A glutamate on the face of a helix sat at the center of this binding site, flanked by a strand and by loops, including the tail of the chain. It belonged to the target, an archaeal ubiquitin-like domain-containing protein, and the binder was a nanobody. All structures and outcomes described here came from computation rather than measurement, and real binding may differ.

Target sequence: MGSEFNITVIVSSSSKEVTLAVTDSNSVNSIMETLVETLHLSQKYVLTDDSNRILSGSLTCSDCGFHEGSKLLLIPDPTGGFYS

Starting nanobody: DVQLVESGGGLVQAGGSLRLSCAASGFTFSSYRMYWGRQAPGKGREWVSGITPDGGIKAYASSVKGRFTISRDNAKNTLYLQMNNLKPEDTALYYCVKGPLPGGYLIGPDEDDFYWGQGTQVTVSS

A model of the two together, with the target as the first chain:
Amino acid sequence: MGSEFNITVIVSSSSKEVTLAVTDSNSVNSIMETLVETLHLSQKYVLTDDSNRILSGSLTCSDCGFHEGSKLLLIPDPTGGFYS
Amino acid sequence: DVQLVESGGGLVQAGGSLRLSCAASGFTFSSYRMYWGRQAPGKGREWVSGITPDGGIKAYASSVKGRFTISRDNAKNTLYLQMNNLKPEDTALYYCVKGPLPGGYLIGPDEDDFYWGQGTQVTVSS
Repeated sequence: MGSEFNITVIVSSSSKEVTLAVTDSNSVNSIMETLVETLHLSQKYVLTDDSNRILSGSLTCSDCGFHEGSKLLLIPDPTGGFYS
Repeated sequence: DVQLVESGGGLVQAGGSLRLSCAASGFTFSSYRMYWGRQAPGKGREWVSGITPDGGIKAYASSVKGRFTISRDNAKNTLYLQMNNLKPEDTALYYCVKGPLPGGYLIGPDEDDFYWGQGTQVTVSS
């Protein structure tokens, strides 16, 4: 059981920042679901790391190498945003 | 029937602390994300903080990060907000908010899918 640490998620479409307190065992999917509900997001998004790599929802914070102060970008899903 | 009863508000000097509580009933508390929202005089409602059903993820608006801490006790059906280093701009009516049932919603729910309590007043004097 890892200690809690803070990460910052930047929502690219609005430039809003959200601070999340997470642990190593939390999944990317949990993070995305929390952001979608909290921010009332109306379209599909993906979470990317500081290398612009799209993170699989099944990965944990430990799998992603997140740590205190990590910054992530939430961007519209490239495949979902073009099919309306 | 869903009920959310907030308490713990009051008048406090800048730099002070308050702890808000929200007693929840009428639904399976441990299955839902819970939130604190607030509304300052003459302004729209603003989200403040949120917490996942198991407490594993906590979210904070940038205006309160580092000062406010959300927590929940699922055995007691209670949501908490610890507010430290309070500022006059934190003056607002603070609401306990129940989210909709999670899962299956990659497109977020409407504001109308959230249940808001009656609120507890927090007034921070300079």

Residues are numbered sequentially along each chain, not by an antibody scheme. That glutamate, the target's E37, formed a salt bridge with the binder's R33 and a hydrogen bond with its Y35, both in CDR1. CDR3 lay over the helix and the loop after it, while the binder's K58 and Y60 made backbone hydrogen bonds to the target's strand. Each round altered the binder and was judged against the incumbent, the best design up to that point.

The first round made I107→G in CDR3, where the isoleucine had rested against the target's S42. The substitution appeared to enhance modeled binding, and the variant became the incumbent. The glycine only grazed the target's S42, Y83 and S84, and the binder's G108 lost its backbone hydrogen bond to L41, but its P109 gained contact with V36 and H40. Removing a branched side chain may have freed the loop to settle differently against the helix.

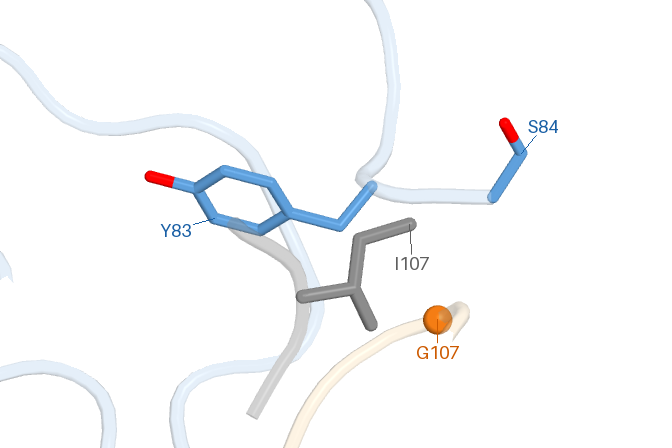
I107→G near the target's Y83 and S84, with the old binder laid onto the new pose; in the close-ups the old side chain is gray, the new one orange and the target's residues blue. Dashes in these pictures mark polar contacts in a single prediction; the text follows the consensus of the predictions, so the two can differ.

Next came Y105→V, replacing a CDR3 tyrosine that had only brushed the target's V36 and E37. This likely favored complex formation, and it was carried forward. The valine itself scarcely reached the target's E33, but the binder's L101 and G104 now made backbone hydrogen bonds to E37 and E33, respectively, and its L106 leaned on E33. The binder's R33 gave up contacts with E33 and T34. The smaller residue plausibly let the loop present its backbone to the helix's carboxylates.

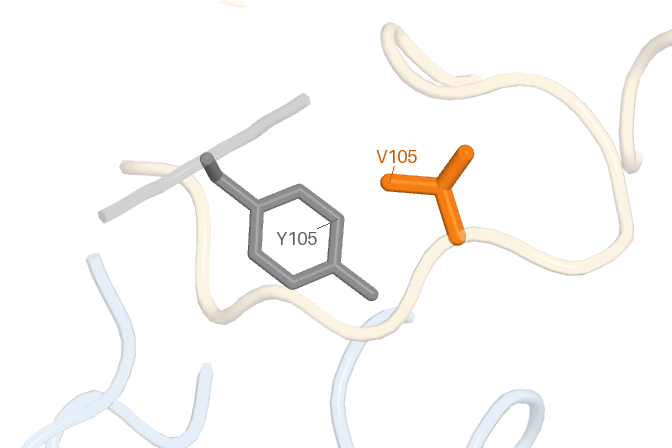
Y105→V, with the old binder laid onto the new pose and no target residue near enough to be drawn.

The third round combined Y35→G in CDR1 with T52→S in CDR2. The tyrosine had hydrogen-bonded to the target's E37 and lain against E37 and T38, while the threonine had skimmed T34. In this variant the binder's predicted hold on the target was far weaker, and both substitutions were dropped. No reliable binding arrangement emerged. Loss of the tyrosine's ring and hydroxyl was the more obvious suspect, although neither change was tested alone.

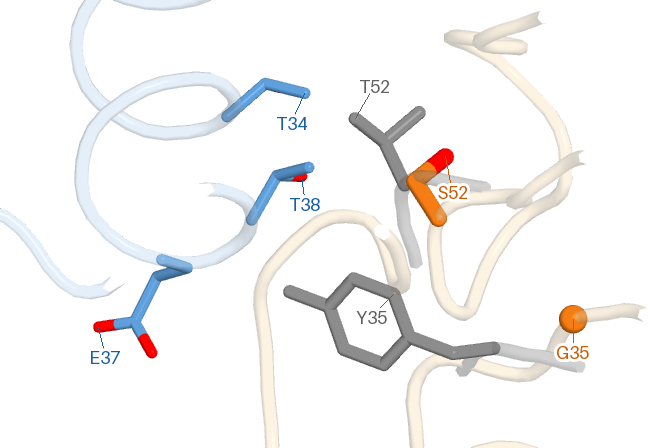
Y35→G and T52→S beside the target's T34, E37 and T38.

G108→R put a long, positive side chain on a CDR3 position that had been in glancing contact with the target's V36, L41, S42 and Y83. Introduced into this binder, it was a roughly neutral change for predicted binding, so the incumbent stood. The arginine lay against the target's Y83 and S84 and formed a backbone-to-backbone hydrogen bond with S84, and the binder's P109 gained contacts. However, the bond from the binder's L101 to E37 disappeared, perhaps cancelling those gains.

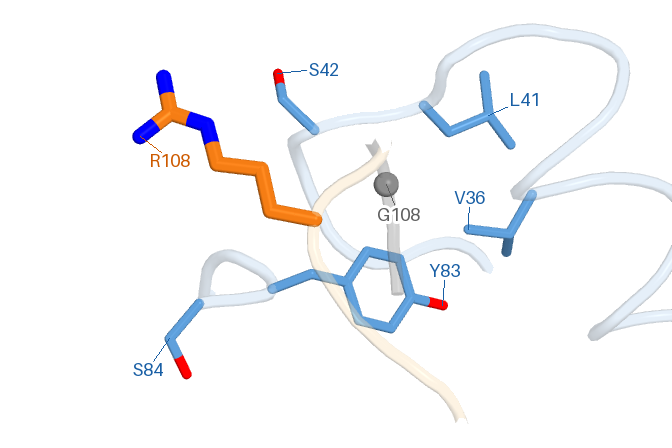
G108→R among the target's V36, L41, S42, Y83 and S84.

It was through P100→S that the binder was next modified, at a CDR3 proline that had pressed against the target's E37. Computed affinity held about steady, and the variant was set aside. Serine has the backbone NH that proline lacks, and its backbone now hydrogen-bonded to E37. The binder's E111 also bonded to the target's H40, while its I57 lost contact with T34. These exchanges apparently amounted to little.

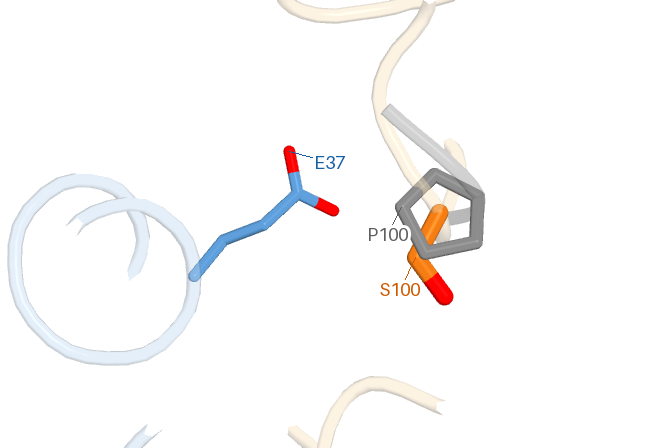
P100→S next to the target's E37.

The sixth round applied P100→S and G108→R together, replacing the proline against the target's E37 and the glycine near its tail. The pair appeared to enhance modeled binding and gave a new incumbent. The binder's S100 bonded through its backbone to E37, its E111 bonded to H40, and its R108 lay along S42, Y83 and S84 with the backbone bond to S84. This time the link from L101 to E37 survived. Since neither substitution had sufficed alone, the benefit probably came from securing the loop at the helix and the tail at once.

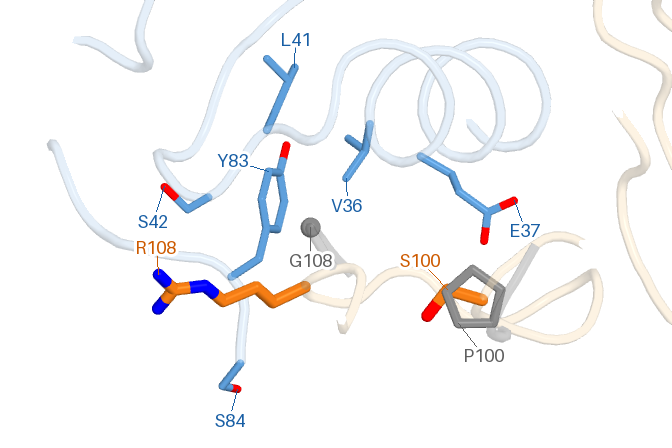
P100→S and G108→R with the target's V36, E37, L41, S42, Y83 and S84.

G99→A and F114→Y followed, at opposite ends of CDR3. The glycine had only just reached the target's E37, and the phenylalanine had rested on E37 and H40. Together the substitutions likely disfavored complex formation by a wide margin, and they were discarded. The alanine touched E37, and the tyrosine hydrogen-bonded to its side chain and backbone. Yet E37 lost its salt bridge with the binder's R33 and its hydrogen bonds with Y35 and L101. The added atoms seemed to displace established partners, though the blame could not be divided.

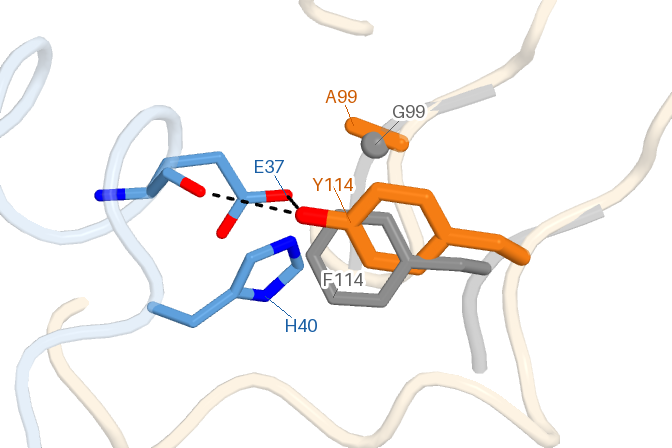
G99→A and F114→Y near the target's E37 and H40.

R108→A shortened the arginine that lay along the target's S42, Y83 and S84. In this variant the binder's predicted hold was essentially unchanged, and the incumbent kept its arginine. Alanine preserved the contact with Y83 and the backbone bond to S84, although the binder's P109 slipped off V36. This suggested that neither the length nor the positive charge of arginine was essential.

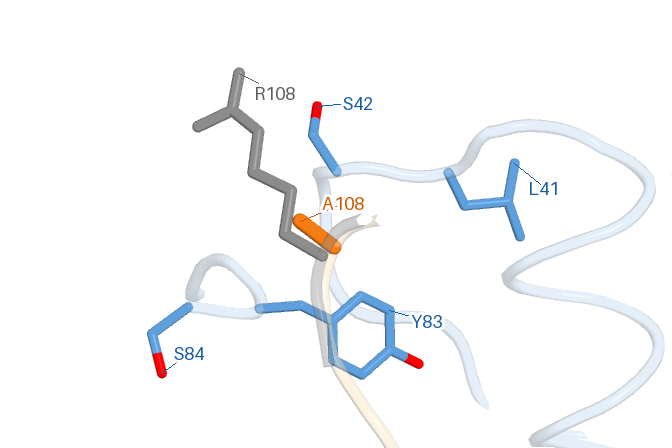
R108→A beside the target's L41, S42, Y83 and S84.

In the ninth round, K58→Y replaced a CDR2 lysine that had formed a salt bridge with the target's E4 and a backbone-to-backbone hydrogen bond with A21. Introduced into this binder, the tyrosine was a severe setback for predicted binding and was not retained. The variant could not be placed on the target with confidence. Tyrosine could in principle make the same backbone bond, so the lost charge or the bulk of the ring was the likelier cause.

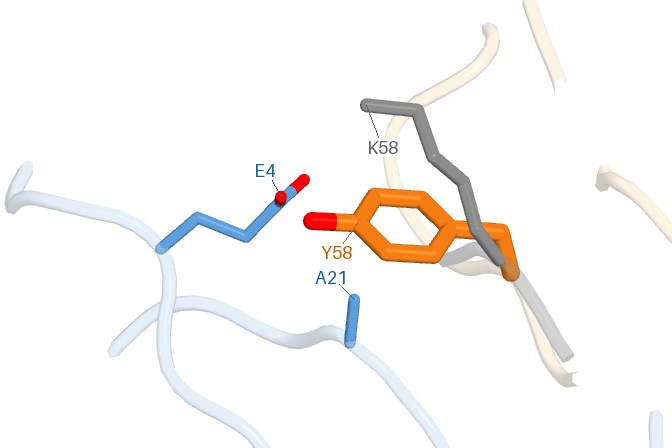
K58→Y near the target's E4 and A21, with the variant laid onto the earlier design's pose.

The binder was then modified through Y35→R and G56→N. The tyrosine had engaged the target's E37 and T38, and the CDR2 glycine had lightly touched A21, V22 and N26. Computed affinity fell sharply, leaving the incumbent in place. The asparagine stayed as peripheral as the glycine. The arginine hydrogen-bonded to H40 and to the backbone of E37 but formed no salt bridge, and the binder's L101 lost its bond to E37. A positive charge was apparently no replacement for a well-seated ring, although the asparagine may also have contributed.

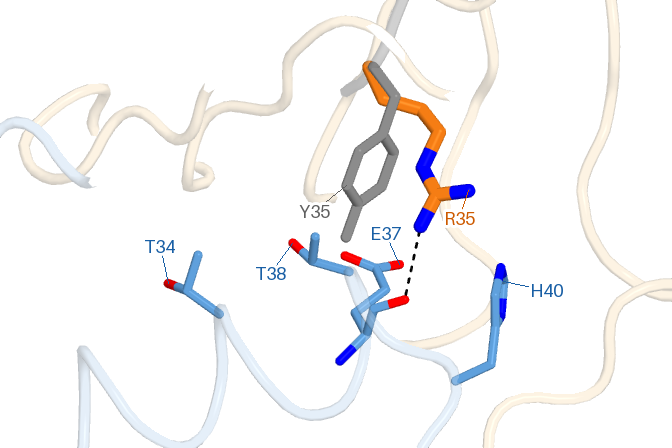
Y35→R with the target's T34, E37, T38 and H40.

The eleventh round paired L101→D with F114→Y in CDR3. The leucine's backbone had bonded to the target's E37, and the phenylalanine had lain against E37 and H40. The pair appeared to impair modeled binding greatly and was rejected. The tyrosine kept those contacts and bonded to the backbone of E37, and the binder's S100 gained a bond to E37, but the aspartate made no lasting contact. The binder's G104, L106 and R108 also let go of E33, Y83 and S42, respectively. Repulsion between the aspartate and the acidic helix was plausible, but F114→Y had now featured in two poor variants and could not be cleared.

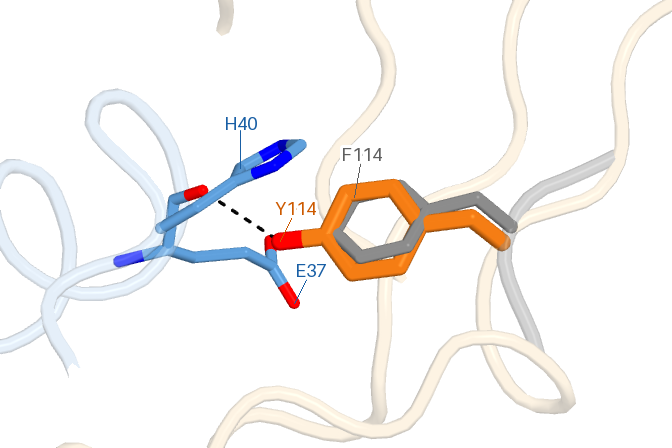
F114→Y against the target's E37 and H40.

E111→S removed the CDR3 glutamate that hydrogen-bonded to the target's H40. This likely disfavored complex formation, and the glutamate was kept. The serine hardly reached the histidine, and a new bond from the binder's S100 to E37 did not make up the difference. The position seemed to need a polar side chain long enough to span the gap.

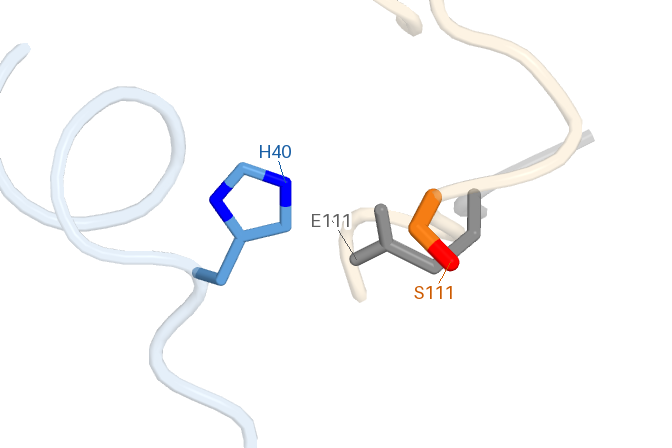
E111→S opposite the target's H40.

R108→D reversed the charge of the residue lying along the target's S42, Y83 and S84. In this variant the binder's predicted hold was much weaker, and the incumbent remained. The aspartate still touched S42 and Y83, and the binder's S100 gained a bond to E37, but the backbone bond to S84 was gone. Because alanine had been tolerated, the fault probably lay in adding a negative charge. S84 ended the target chain, and its terminal carboxylate may have repelled the aspartate.

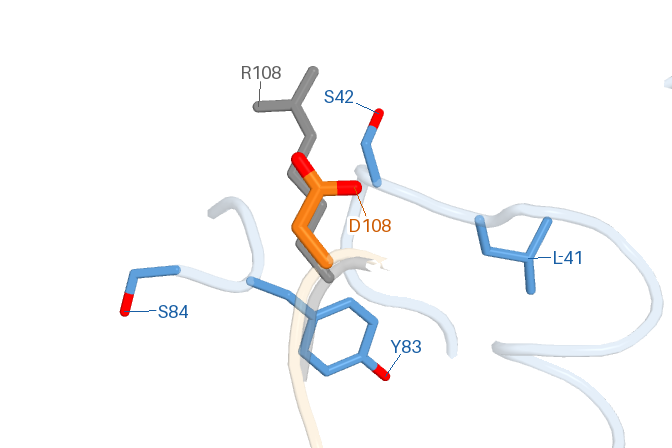
R108→D among the target's L41, S42, Y83 and S84.

The fourteenth round made R33→K and F114→L. The arginine had formed a salt bridge with the target's E37, and the phenylalanine had covered E37 and H40. Introduced together, they were a major setback for predicted binding, and neither was adopted. No dependable complex was obtained. Lysine preserved the charge and leucine the hydrophobicity, so the shape of the guanidinium group, the aromatic ring or both may have mattered.

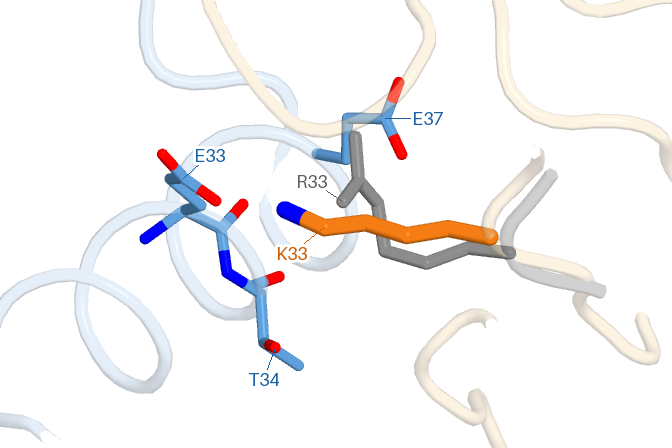
R33→K facing the target's E33, T34 and E37.

With A59→I, the binder was modified at a CDR2 alanine that had grazed the target's V18, T19 and L20. Computed affinity held roughly steady, and the alanine stayed. The isoleucine reached between strand and helix to touch V18, L20, T34 and T38, while the binder's R33, Y35 and W47 gained contacts with T34, T38 and L39, respectively. There was evidently room for it, but the contacts did not explain why filling that room brought no clear benefit.

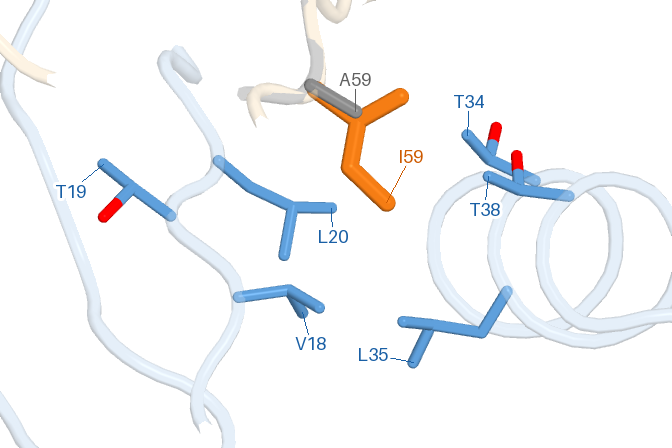
A59→I among the target's V18, T19, L20, T34, L35 and T38.

K58→H and G99→R were then tried together. The lysine had engaged the target's E4 and A21, and the glycine had sat at the edge of E37. The combination appeared to impair modeled binding severely and was abandoned. No trustworthy pose was found. A mostly uncharged histidine would be a poor partner for E4, and arginine might crowd the surroundings of E37. Both readings agreed with earlier rounds, but this one could not separate them.

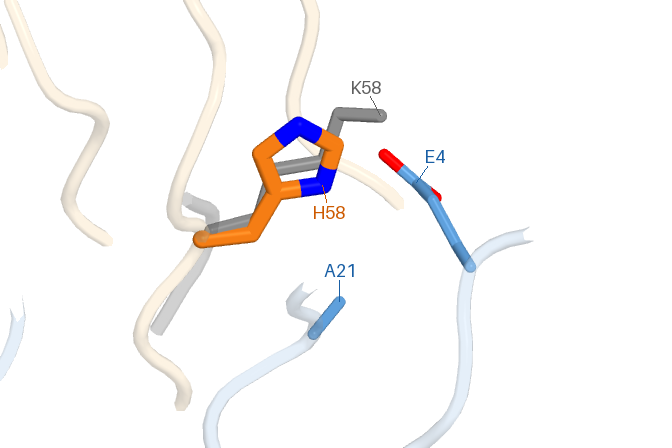
K58→H near the target's E4 and A21.

L101→I exchanged the CDR3 leucine, whose backbone bonded to the target's E37, for its isomer. This likely left complex formation about unaffected, and the incumbent was retained. Isoleucine made the same bond, as might be expected when a main-chain contact is supported by a similar nonpolar side chain.

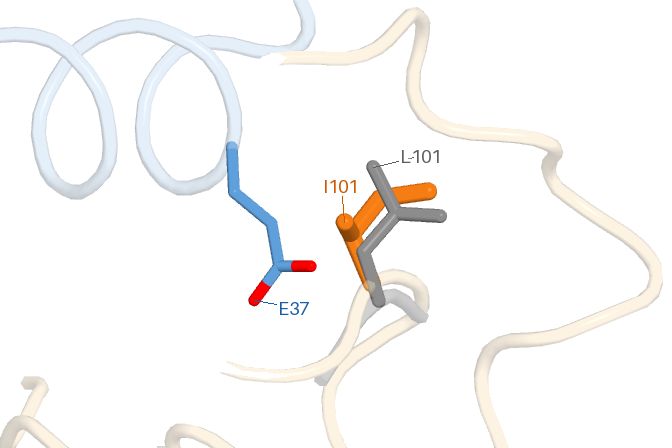
L101→I next to the target's E37.

The best design overall was therefore the one from the sixth round, carrying P100→S, Y105→V, I107→G and G108→R, all in CDR3. Its interface was modeled with confidence, and it was predicted to bind far better than the starting nanobody.

Final nanobody: DVQLVESGGGLVQAGGSLRLSCAASGFTFSSYRMYWGRQAPGKGREWVSGITPDGGIKAYASSVKGRFTISRDNAKNTLYLQMNNLKPEDTALYYCVKGSLPGGVLGRPDEDDFYWGQGTQVTVSS

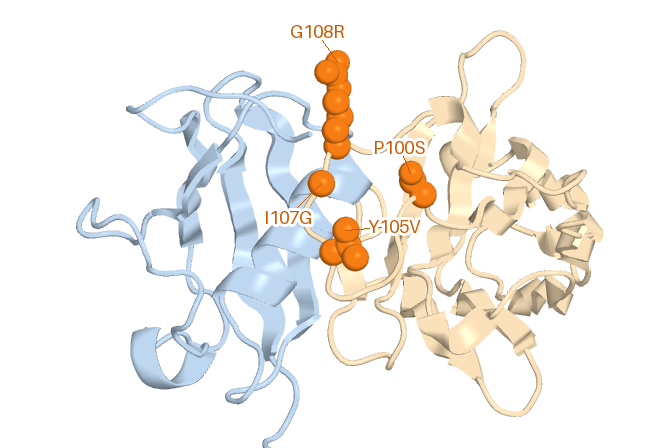
The whole final complex, with the target pale blue, the binder pale orange and the side chains that differ from the start as orange spheres.

The predictions favored, above all, a binder that surrounded the target's E37 with a salt bridge from R33, a ring and hydroxyl from Y35, a phenyl ring from F114, and backbone hydrogen bonds from positions 100 and 101. Along the target's strand, they favored a lysine at binder position 58 to meet E4, with backbone pairing to A21 and T19 and nonpolar support from the binder's W47 and I57. The target's H40 was better served by glutamate than by serine at position 111.

In the rest of CDR3, the predictions favored valine at 105 and glycine at 107 over the larger originals, with the loop's backbone reaching the target's E33. Serine at 100 helped in company with arginine at 108, where alanine did about as well and kept the backbone bond to the target's S84. The clearest things to avoid were an acidic residue at 108 and a tyrosine in place of K58. Paired substitutions also cautioned, less directly, against an acid at 101, added bulk at 99, and replacing R33, Y35 or F114. New contacts around E37 counted for little when they came at the expense of its existing partners.